Client: The target is a nucleotide-diphospho-sugar transferase domain-containing protein from Strongylus vulgaris, possibly just one domain: MSSESFKATVNSLPPNEEAFVLILNSHALNMTLNWLCNTEGLEGVHNKSLVVTLDKKAADILRELWPNVRQLNWLVPALEQPFNYGDGPYQLFYLFRANLARSLLASGRSFWMIQQVQFR

The starting antibody Fv is: VH: QVQLQQPGAELVRPGASVKLSCKASGYTLTNYQINWFKQRPDQGLEWIGRINLSTGDTHYNQKFKDKAILTVDRSSSTAYMQLSSLTSEDSAVYYCTRRDSPSPNGPRKDYWGQGTSVTVSS VL: DVVMTQTPLSLPVSLGDQASISCRSSQTNDDELLDLLRHWYLQKPGQSPKLLIYKLSNRASGVPDRFSGSGSGTDFTLKISRVEAEDLGVYFCSQFHDGDKTFGGGTKLEIK

Structure prediction before any mutation:
Amino acid sequence: MSSESFKATVNSLPPNEEAFVLILNSHALNMTLNWLCNTEGLEGVHNKSLVVTLDKKAADILRELWPNVRQLNWLVPALEQPFNYGDGPYQLFYLFRANLARSLLASGRSFWMIQQVQFR
Amino acid sequence: QVQLQQPGAELVRPGASVKLSCKASGYTLTNYQINWFKQRPDQGLEWIGRINLSTGDTHYNQKFKDKAILTVDRSSSTAYMQLSSLTSEDSAVYYCTRRDSPSPNGPRKDYWGQGTSVTVSS
Amino acid sequence: DVVMTQTPLSLPVSLGDQASISCRSSQTNDDELLDLLRHWYLQKPGQSPKLLIYKLSNRASGVPDRFSGSGSGTDFTLKISRVEAEDLGVYFCSQFHDGDKTFGGGTKLEIK
């Protein structure tokens, strides 16, 4: 994913509000769909939400169902499949999440990190 | 109420370029995506690509990656598609579309422009 | 690449008939979530295409209940229980895959 695309997407979020950040692959997509459905009626919640998709299937489904929710496509093939607590992909996920959090903080963004990745 | 305005026709020469406009009118809450489609007589409907109105990010059908350039002018709520190196194969009706979808659980509607008929004549 | 094979190419009917149009996706390893990416469009003569059915089986706004969509695996079907004159035109199936929208070749619903 390009740094220009990252900056453009993050900078389009409402200023002076905490963002809701959801990280998911397609195996945890139902949790994100439920979250989006349950929060749809809450004013401003979707407008300050950012979905970060780790595989193409999740990206395709969310772009089709919720085209107006901001999305970062950050493809990580090693995180495409379900993984177990403590395994290698689990450690890679924590590294990815930490790097994403660092990038968001460097952009001056306060946020809530909502975990949507399914473990086996 | 959302409408997408496209010019009705463009007549262009082979080898030239044309820039097609798609102006959104009406008040909308958000519009992150404009899609473009090509339809030739006796040919099906082909997707060209999409552009995110907020970021300018584009995604192209590989068939059109060297043919089409999608841009947006946010101040005028206008999306553009430039077609280059025109040949008779580019003679078609070109549509822009926008999805207005407040919920995947409720009724969905898509907005389509009326289309621009591009004729490439030698 | 996904190929959408749509049959028939032409479907002549009498008014009041039932009509059925089929679409097959070349995508392998299909799962239930892919149904969310499968749609049907109708293009009436002289008009732009219009969304008819989305997410396999959901009618778009203003679409009468004589239209229904269903599917199993990589195959999905549009049915019209009683064809009316306003139903005539070209029907397209579609699927969203890997960032792309792919359409079937179209089915022309026309009077016998």

How does it sit?

Consultant: The structures are modelled, so read every binding effect as a prediction, not a measurement. Numbering is sequential along each chain; HC and LC mark the binder's heavy and light chains, and unmarked residues are the target's.

The Fv centres on a helix bearing E64, which forms salt bridges with HC R99, HC R108 and LC K101 and a hydrogen bond with LC H39. The LC covers the helix from K56 to L65, while the HC reaches the following loop, W66 to N68, and the helix bearing S5, A8 and T9.

Client: HC P104, in CDR-H3, rests against L65 and W66. Is HC P104R a gain-of-affinity substitution?

Consultant: No, predicted affinity is essentially unchanged, so the starting design remains the template. The arginine lies against C37 instead, perhaps an even trade.

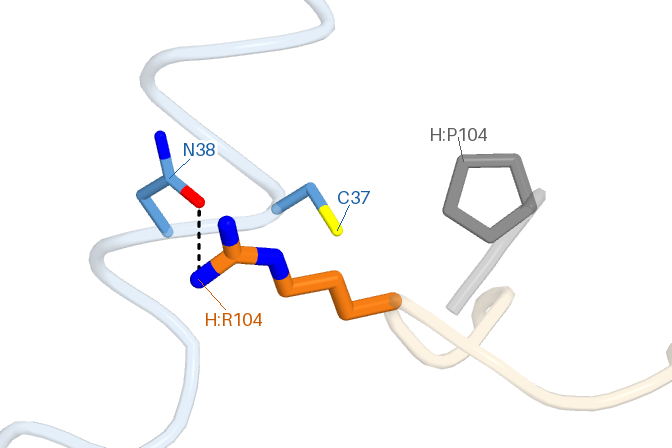
HC P104R near target C37 and N38, with the old side chain gray, the new one orange and target residues blue. In every panel, a dashed line is a polar contact in that particular model; the text counts only contacts that most of the models share.

Client: HC D57 hydrogen-bonds to S5, HC N105 grazes C37, and LC D98 has a salt bridge to K56 and a backbone hydrogen bond to D60. Would HC D57Y + HC N105S + LC D98I be a stronger or a weaker candidate?

Consultant: Weaker, the predictions suggest. The mutant has no reliable pose. Removing two aspartates with polar partners may be the cost, but no single substitution can be blamed.

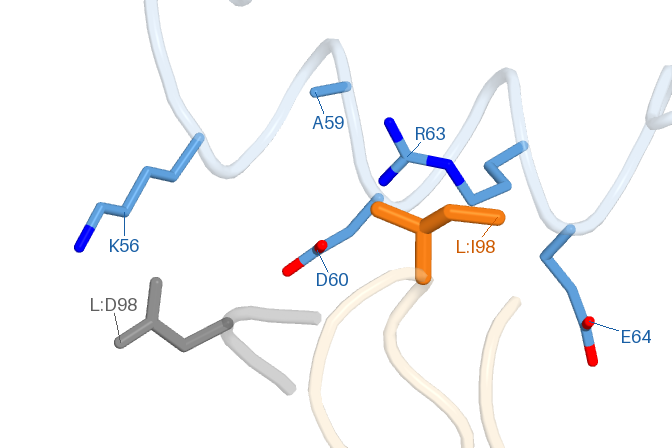
LC D98I overlaid on the template's pose, beside target K56, D60 and R63.

Client: Back to HC P104, on L65 and W66. Should HC P104K be considered a gain-of-binding mutant?

Consultant: No, the predicted effect is neutral. The lysine only brushes E40, while HC R108 gains a hydrogen bond to the L65 backbone. Proline appears dispensable here, with neither positive side chain an advantage.

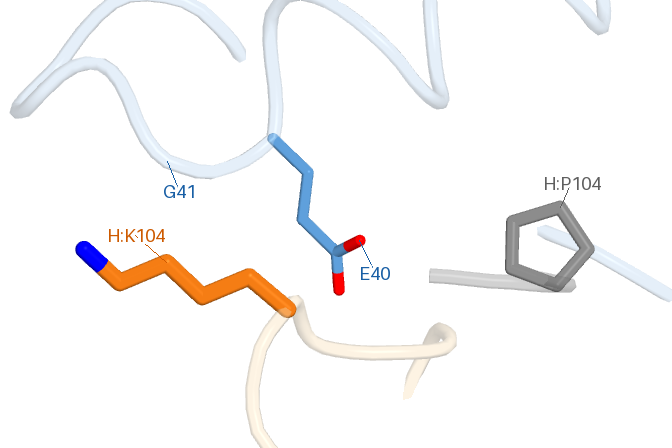
HC P104K near target E40 and G41.

Client: HC T30, in CDR-H1, has no lasting contact. Quick question: does HC T30I make the Fv bind better?

Consultant: No, modelled binding stays about the same. The isoleucine skims N68 and HC N31 settles against it, but LC K101 loses its E64 salt bridge. The position is probably too peripheral to bury much hydrophobic surface.

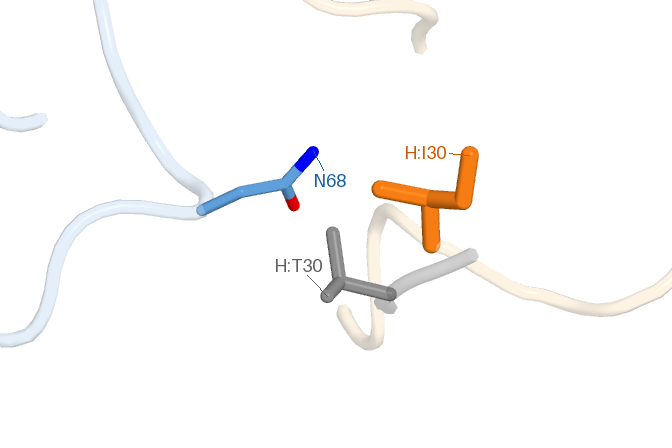
HC T30I beside target N68.

Client: HC Q33, in the same loop, just reaches P67. Does HC Q33I favour binding or disfavour it?

Consultant: It is predicted to favour it, and this mutant becomes the template. The isoleucine packs against P67, and N68 gains hydrogen bonds from the backbones of HC T30 and HC Y32, plus contact with HC P102. A branched hydrocarbon likely suits the proline ring better than a polar amide does.

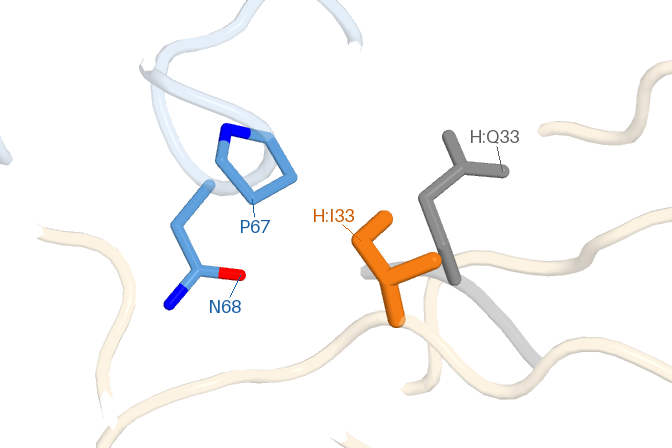
HC Q33I beside target P67 and N68.

Client: HC Y32 lies against N68 and makes that backbone hydrogen bond. Is HC Y32R a gain-of-affinity substitution?

Consultant: No, it reduces predicted affinity. With no dependable pose, the cause is uncertain; a long, charged side chain may fit poorly against this target loop.

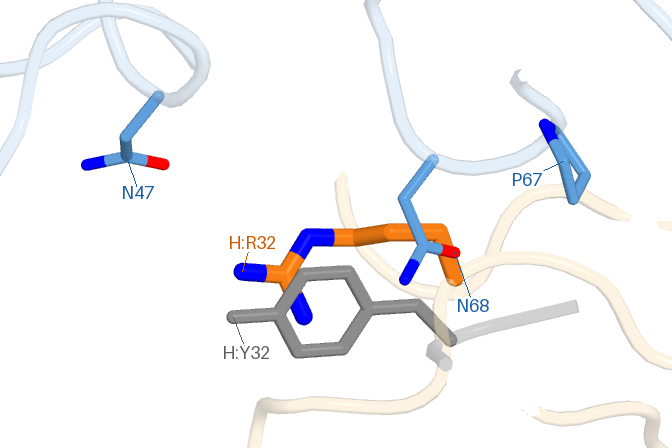
HC Y32R overlaid on the template's pose, near target N47, P67 and N68.

Client: In the template, HC T55 in CDR-H2 only grazes S12, and LC F96 in CDR-L3 leans on D60. Would HC T55N + LC F96V be a stronger or a weaker candidate?

Consultant: Far stronger by prediction, and it is the new template. The pose shifts. HC N55 hydrogen-bonds to S5 and T9 and contacts A8, while LC V96 meets D60 and E64. HC D57 regains its S5 hydrogen bond, and HC S101 and HC P102 reach W66, although the two CDR-H1 bonds to N68 and the HC R99 bond to the E64 backbone disappear. The amide plausibly suits the two target hydroxyls, and the smaller valine may let the helix reseat, but their contributions cannot be separated.

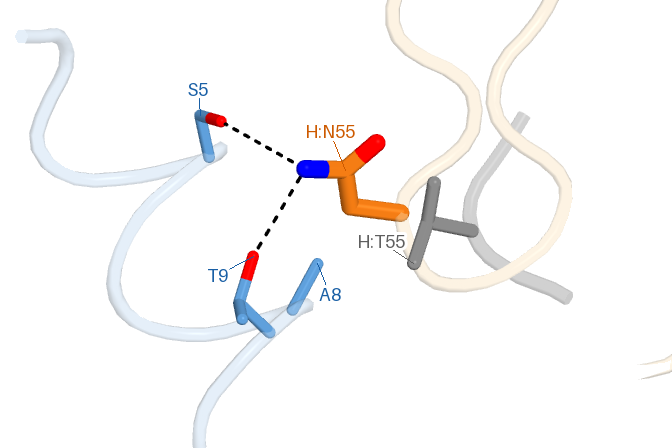
HC T55N beside target S5, A8 and T9.

Client: HC S101 now touches W66. Should HC S101P count as a gain-of-binding mutant?

Consultant: No, it is computed to be neutral, so the template stays. The proline contacts N68 instead, apparently exchanging one loop contact for a comparable one.

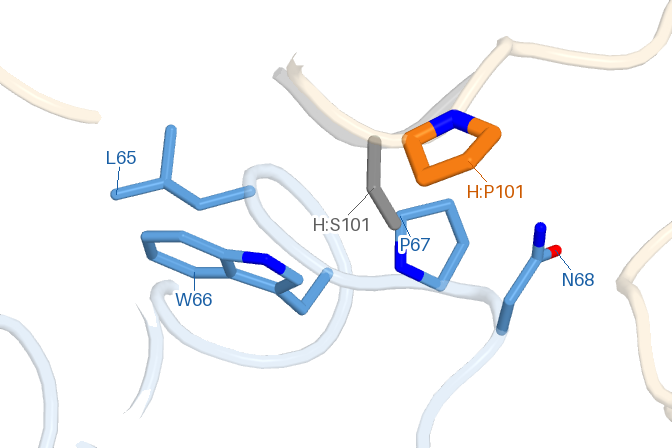
HC S101P beside target L65 through N68.

Client: LC L36, in CDR-L1, sits against I61. Does LC L36D make the Fv bind better?

Consultant: No, it is expected to bind worse. The aspartate touches I61 and L65, and LC L33 also reaches I61, while HC S101 leaves W66. Pressing a carboxylate against hydrophobic side chains probably strips its water without supplying a partner.

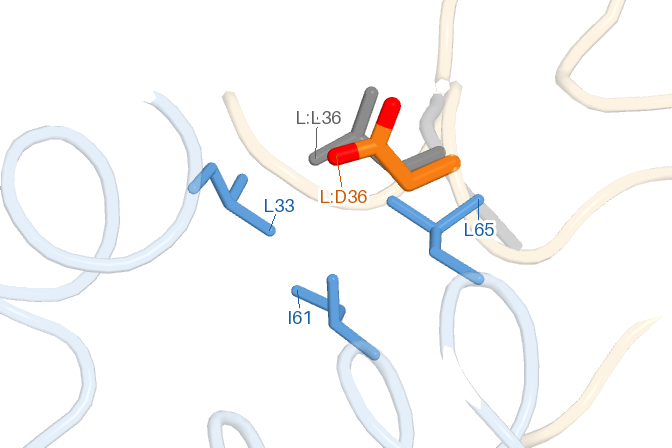
LC L36D among target residues L33, I61 and L65.

Client: HC N31 hydrogen-bonds to N47, HC S54 skims A8, S12 and R70, and HC S101 touches W66. Does HC N31S + HC S54I + HC S101P favour binding or disfavour it?

Consultant: It favours it in the model, and all three enter the template. HC S31 packs against P67, HC I54 against R70 and HC P101 against N68, and LC D98 no longer holds its charge close to D60. The proline alone is neutral, so the gain probably involves one or both of the others. Isoleucine may suit the aliphatic stem of R70.

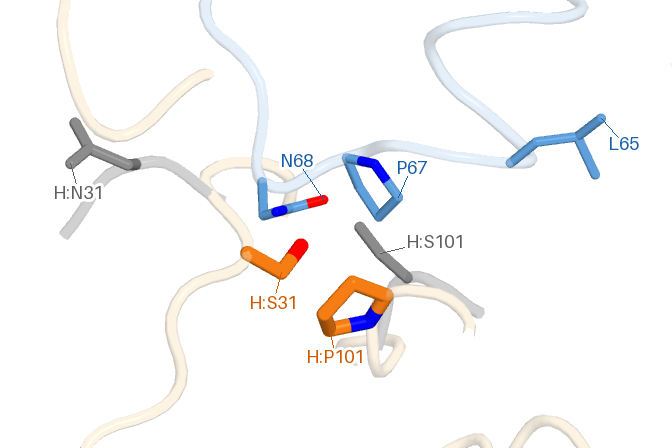
HC N31S + HC S101P near target L65, P67 and N68.

Client: HC I54 rests on R70, and LC D31 lies against K57, forming a salt bridge. Is HC I54L + LC D31W a gain-of-affinity pair?

Consultant: No, computed affinity hardly moves, and neither is kept. The leucine still meets R70, and the tryptophan spreads over S26, L29, K57 and I61. LC D30 takes over the salt bridge as LC L33 loses K57, so gains and losses may cancel.

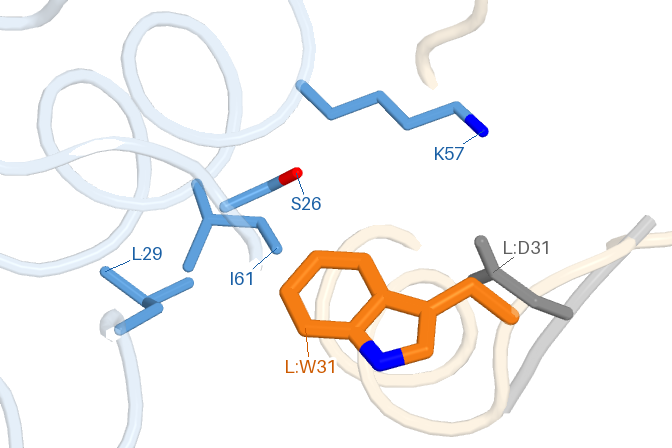
LC D31W beside target S26, L29, K57 and I61.

Client: HC I33 contacts R63 and P67, and HC R99 holds E64 by its charge and its backbone. Would HC I33G + HC R99A be a stronger or a weaker candidate?

Consultant: Far weaker, according to the predictions. Neither new residue keeps a steady contact. HC S31 and HC Y32 lose their links to P67, HC Y32 also leaves R70, and LC D98 again approaches the like-charged D60. Removing packing and a central salt bridge together likely undermines the core, though each one's share is unknown.

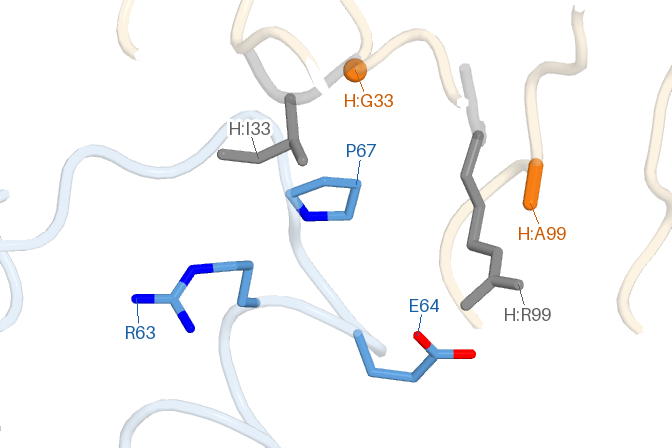
HC I33G + HC R99A near target R63, E64 and P67.

Client: HC Y32 shares a backbone hydrogen bond with P67 and covers N68, V69 and R70; HC P102 rests on L65 and W66. Should HC Y32N + HC P102A be considered a gain-of-binding mutant?

Consultant: No, predicted binding is level with the template. The asparagine keeps the backbone bond and adds hydrogen bonds to the P67 and N68 backbones, while the alanine grazes E40. HC I54 loses R70, HC P104 loses E40, and HC R108 loses its L65 hydrogen bond. The new bonds may offset those losses; unlike arginine in an earlier template, a compact amide seems tolerated.

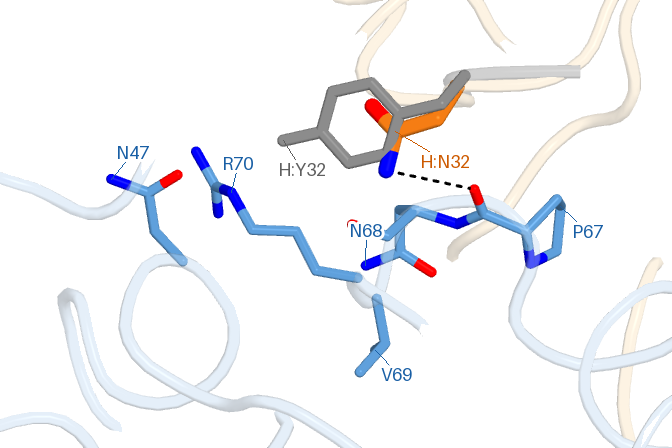
HC Y32N near target N47 and P67 through R70.

Client: Take HC P102 alone, on L65 and W66. Does HC P102A make the Fv bind better?

Consultant: No, expected binding stays about the same. The alanine has no persistent contact, which suggests the proline's packing contributes little.

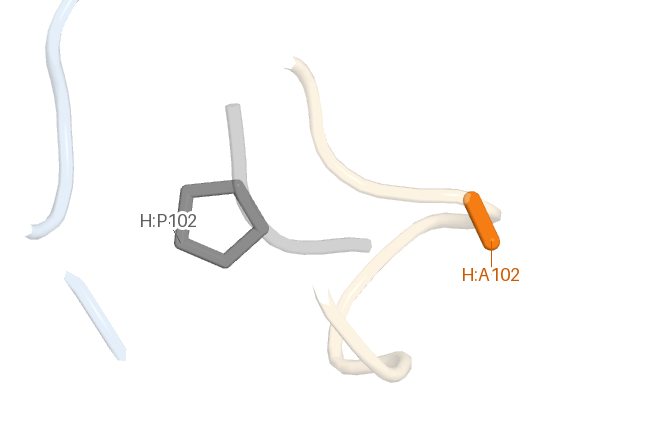
HC P102A, with no target residue close enough to draw.

Client: HC I33 contacts R63 and P67, HC P102 contacts L65 and W66, and HC P104 now sits on E40. Does HC I33H + HC P102A + HC P104R favour binding or disfavour it?

Consultant: Neither, the model suggests. The histidine retains only R63, the alanine forms a backbone-to-backbone hydrogen bond with L65, and the arginine meets C37 while its backbone bonds to E40. Those bonds might compensate for the lost packing.

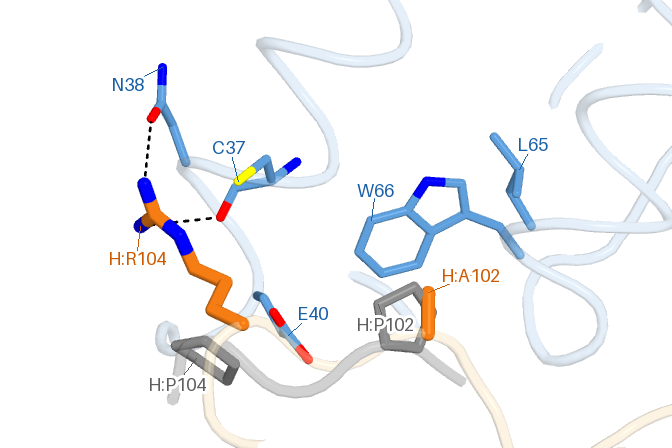
HC P102A + HC P104R near target C37, E40, L65 and W66.

Client: Which design comes out best overall?

Consultant: The one carrying HC N31S + HC Q33I + HC S54I + HC T55N + HC S101P + LC F96V, with a confidently modelled interface and far better predicted binding than the start: VH: QVQLQQPGAELVRPGASVKLSCKASGYTLTSYIINWFKQRPDQGLEWIGRINLINGDTHYNQKFKDKAILTVDRSSSTAYMQLSSLTSEDSAVYYCTRRDPPSPNGPRKDYWGQGTSVTVSS VL: DVVMTQTPLSLPVSLGDQASISCRSSQTNDDELLDLLRHWYLQKPGQSPKLLIYKLSNRASGVPDRFSGSGSGTDFTLKISRVEAEDLGVYFCSQVHDGDKTFGGGTKLEIK

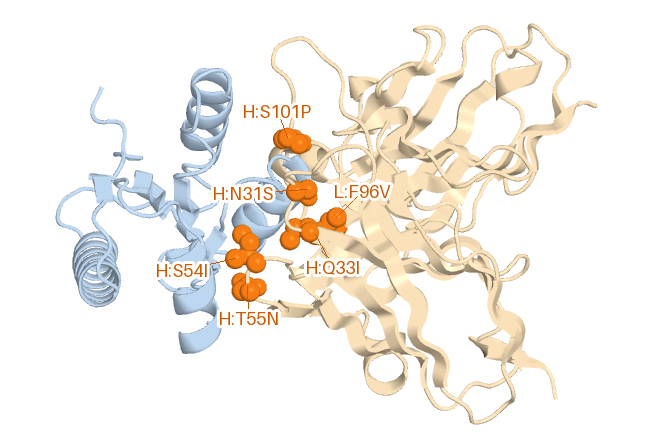
The final complex, with the target pale blue, the binder pale orange and the substituted side chains as orange spheres.

Client: What does this target want from a binder?

Consultant: The predictions favour charged and polar partners along the central helix: HC R99, LC K101 and LC H39 around E64, and the CDR-L3 backbone at D60. Beside them, they favour hydrophobic cover for I61 and L65 from LC L36, with LC L37 also on I61.

On the following loop, isoleucine at HC 33 against P67 is the one gain isolated by a single substitution. Serine at HC 31, an aliphatic residue at HC 54 against R70, asparagine at HC 55 facing S5 and T9, and valine at LC 96 are favoured within combinations. HC 101, 102 and 104 tolerate the replacements tried.

The predictions argue against aspartate at LC 36, arginine at HC 32, stripping HC 33 and HC 99 together, and the combination that replaces HC D57 and LC D98 with bulky uncharged residues.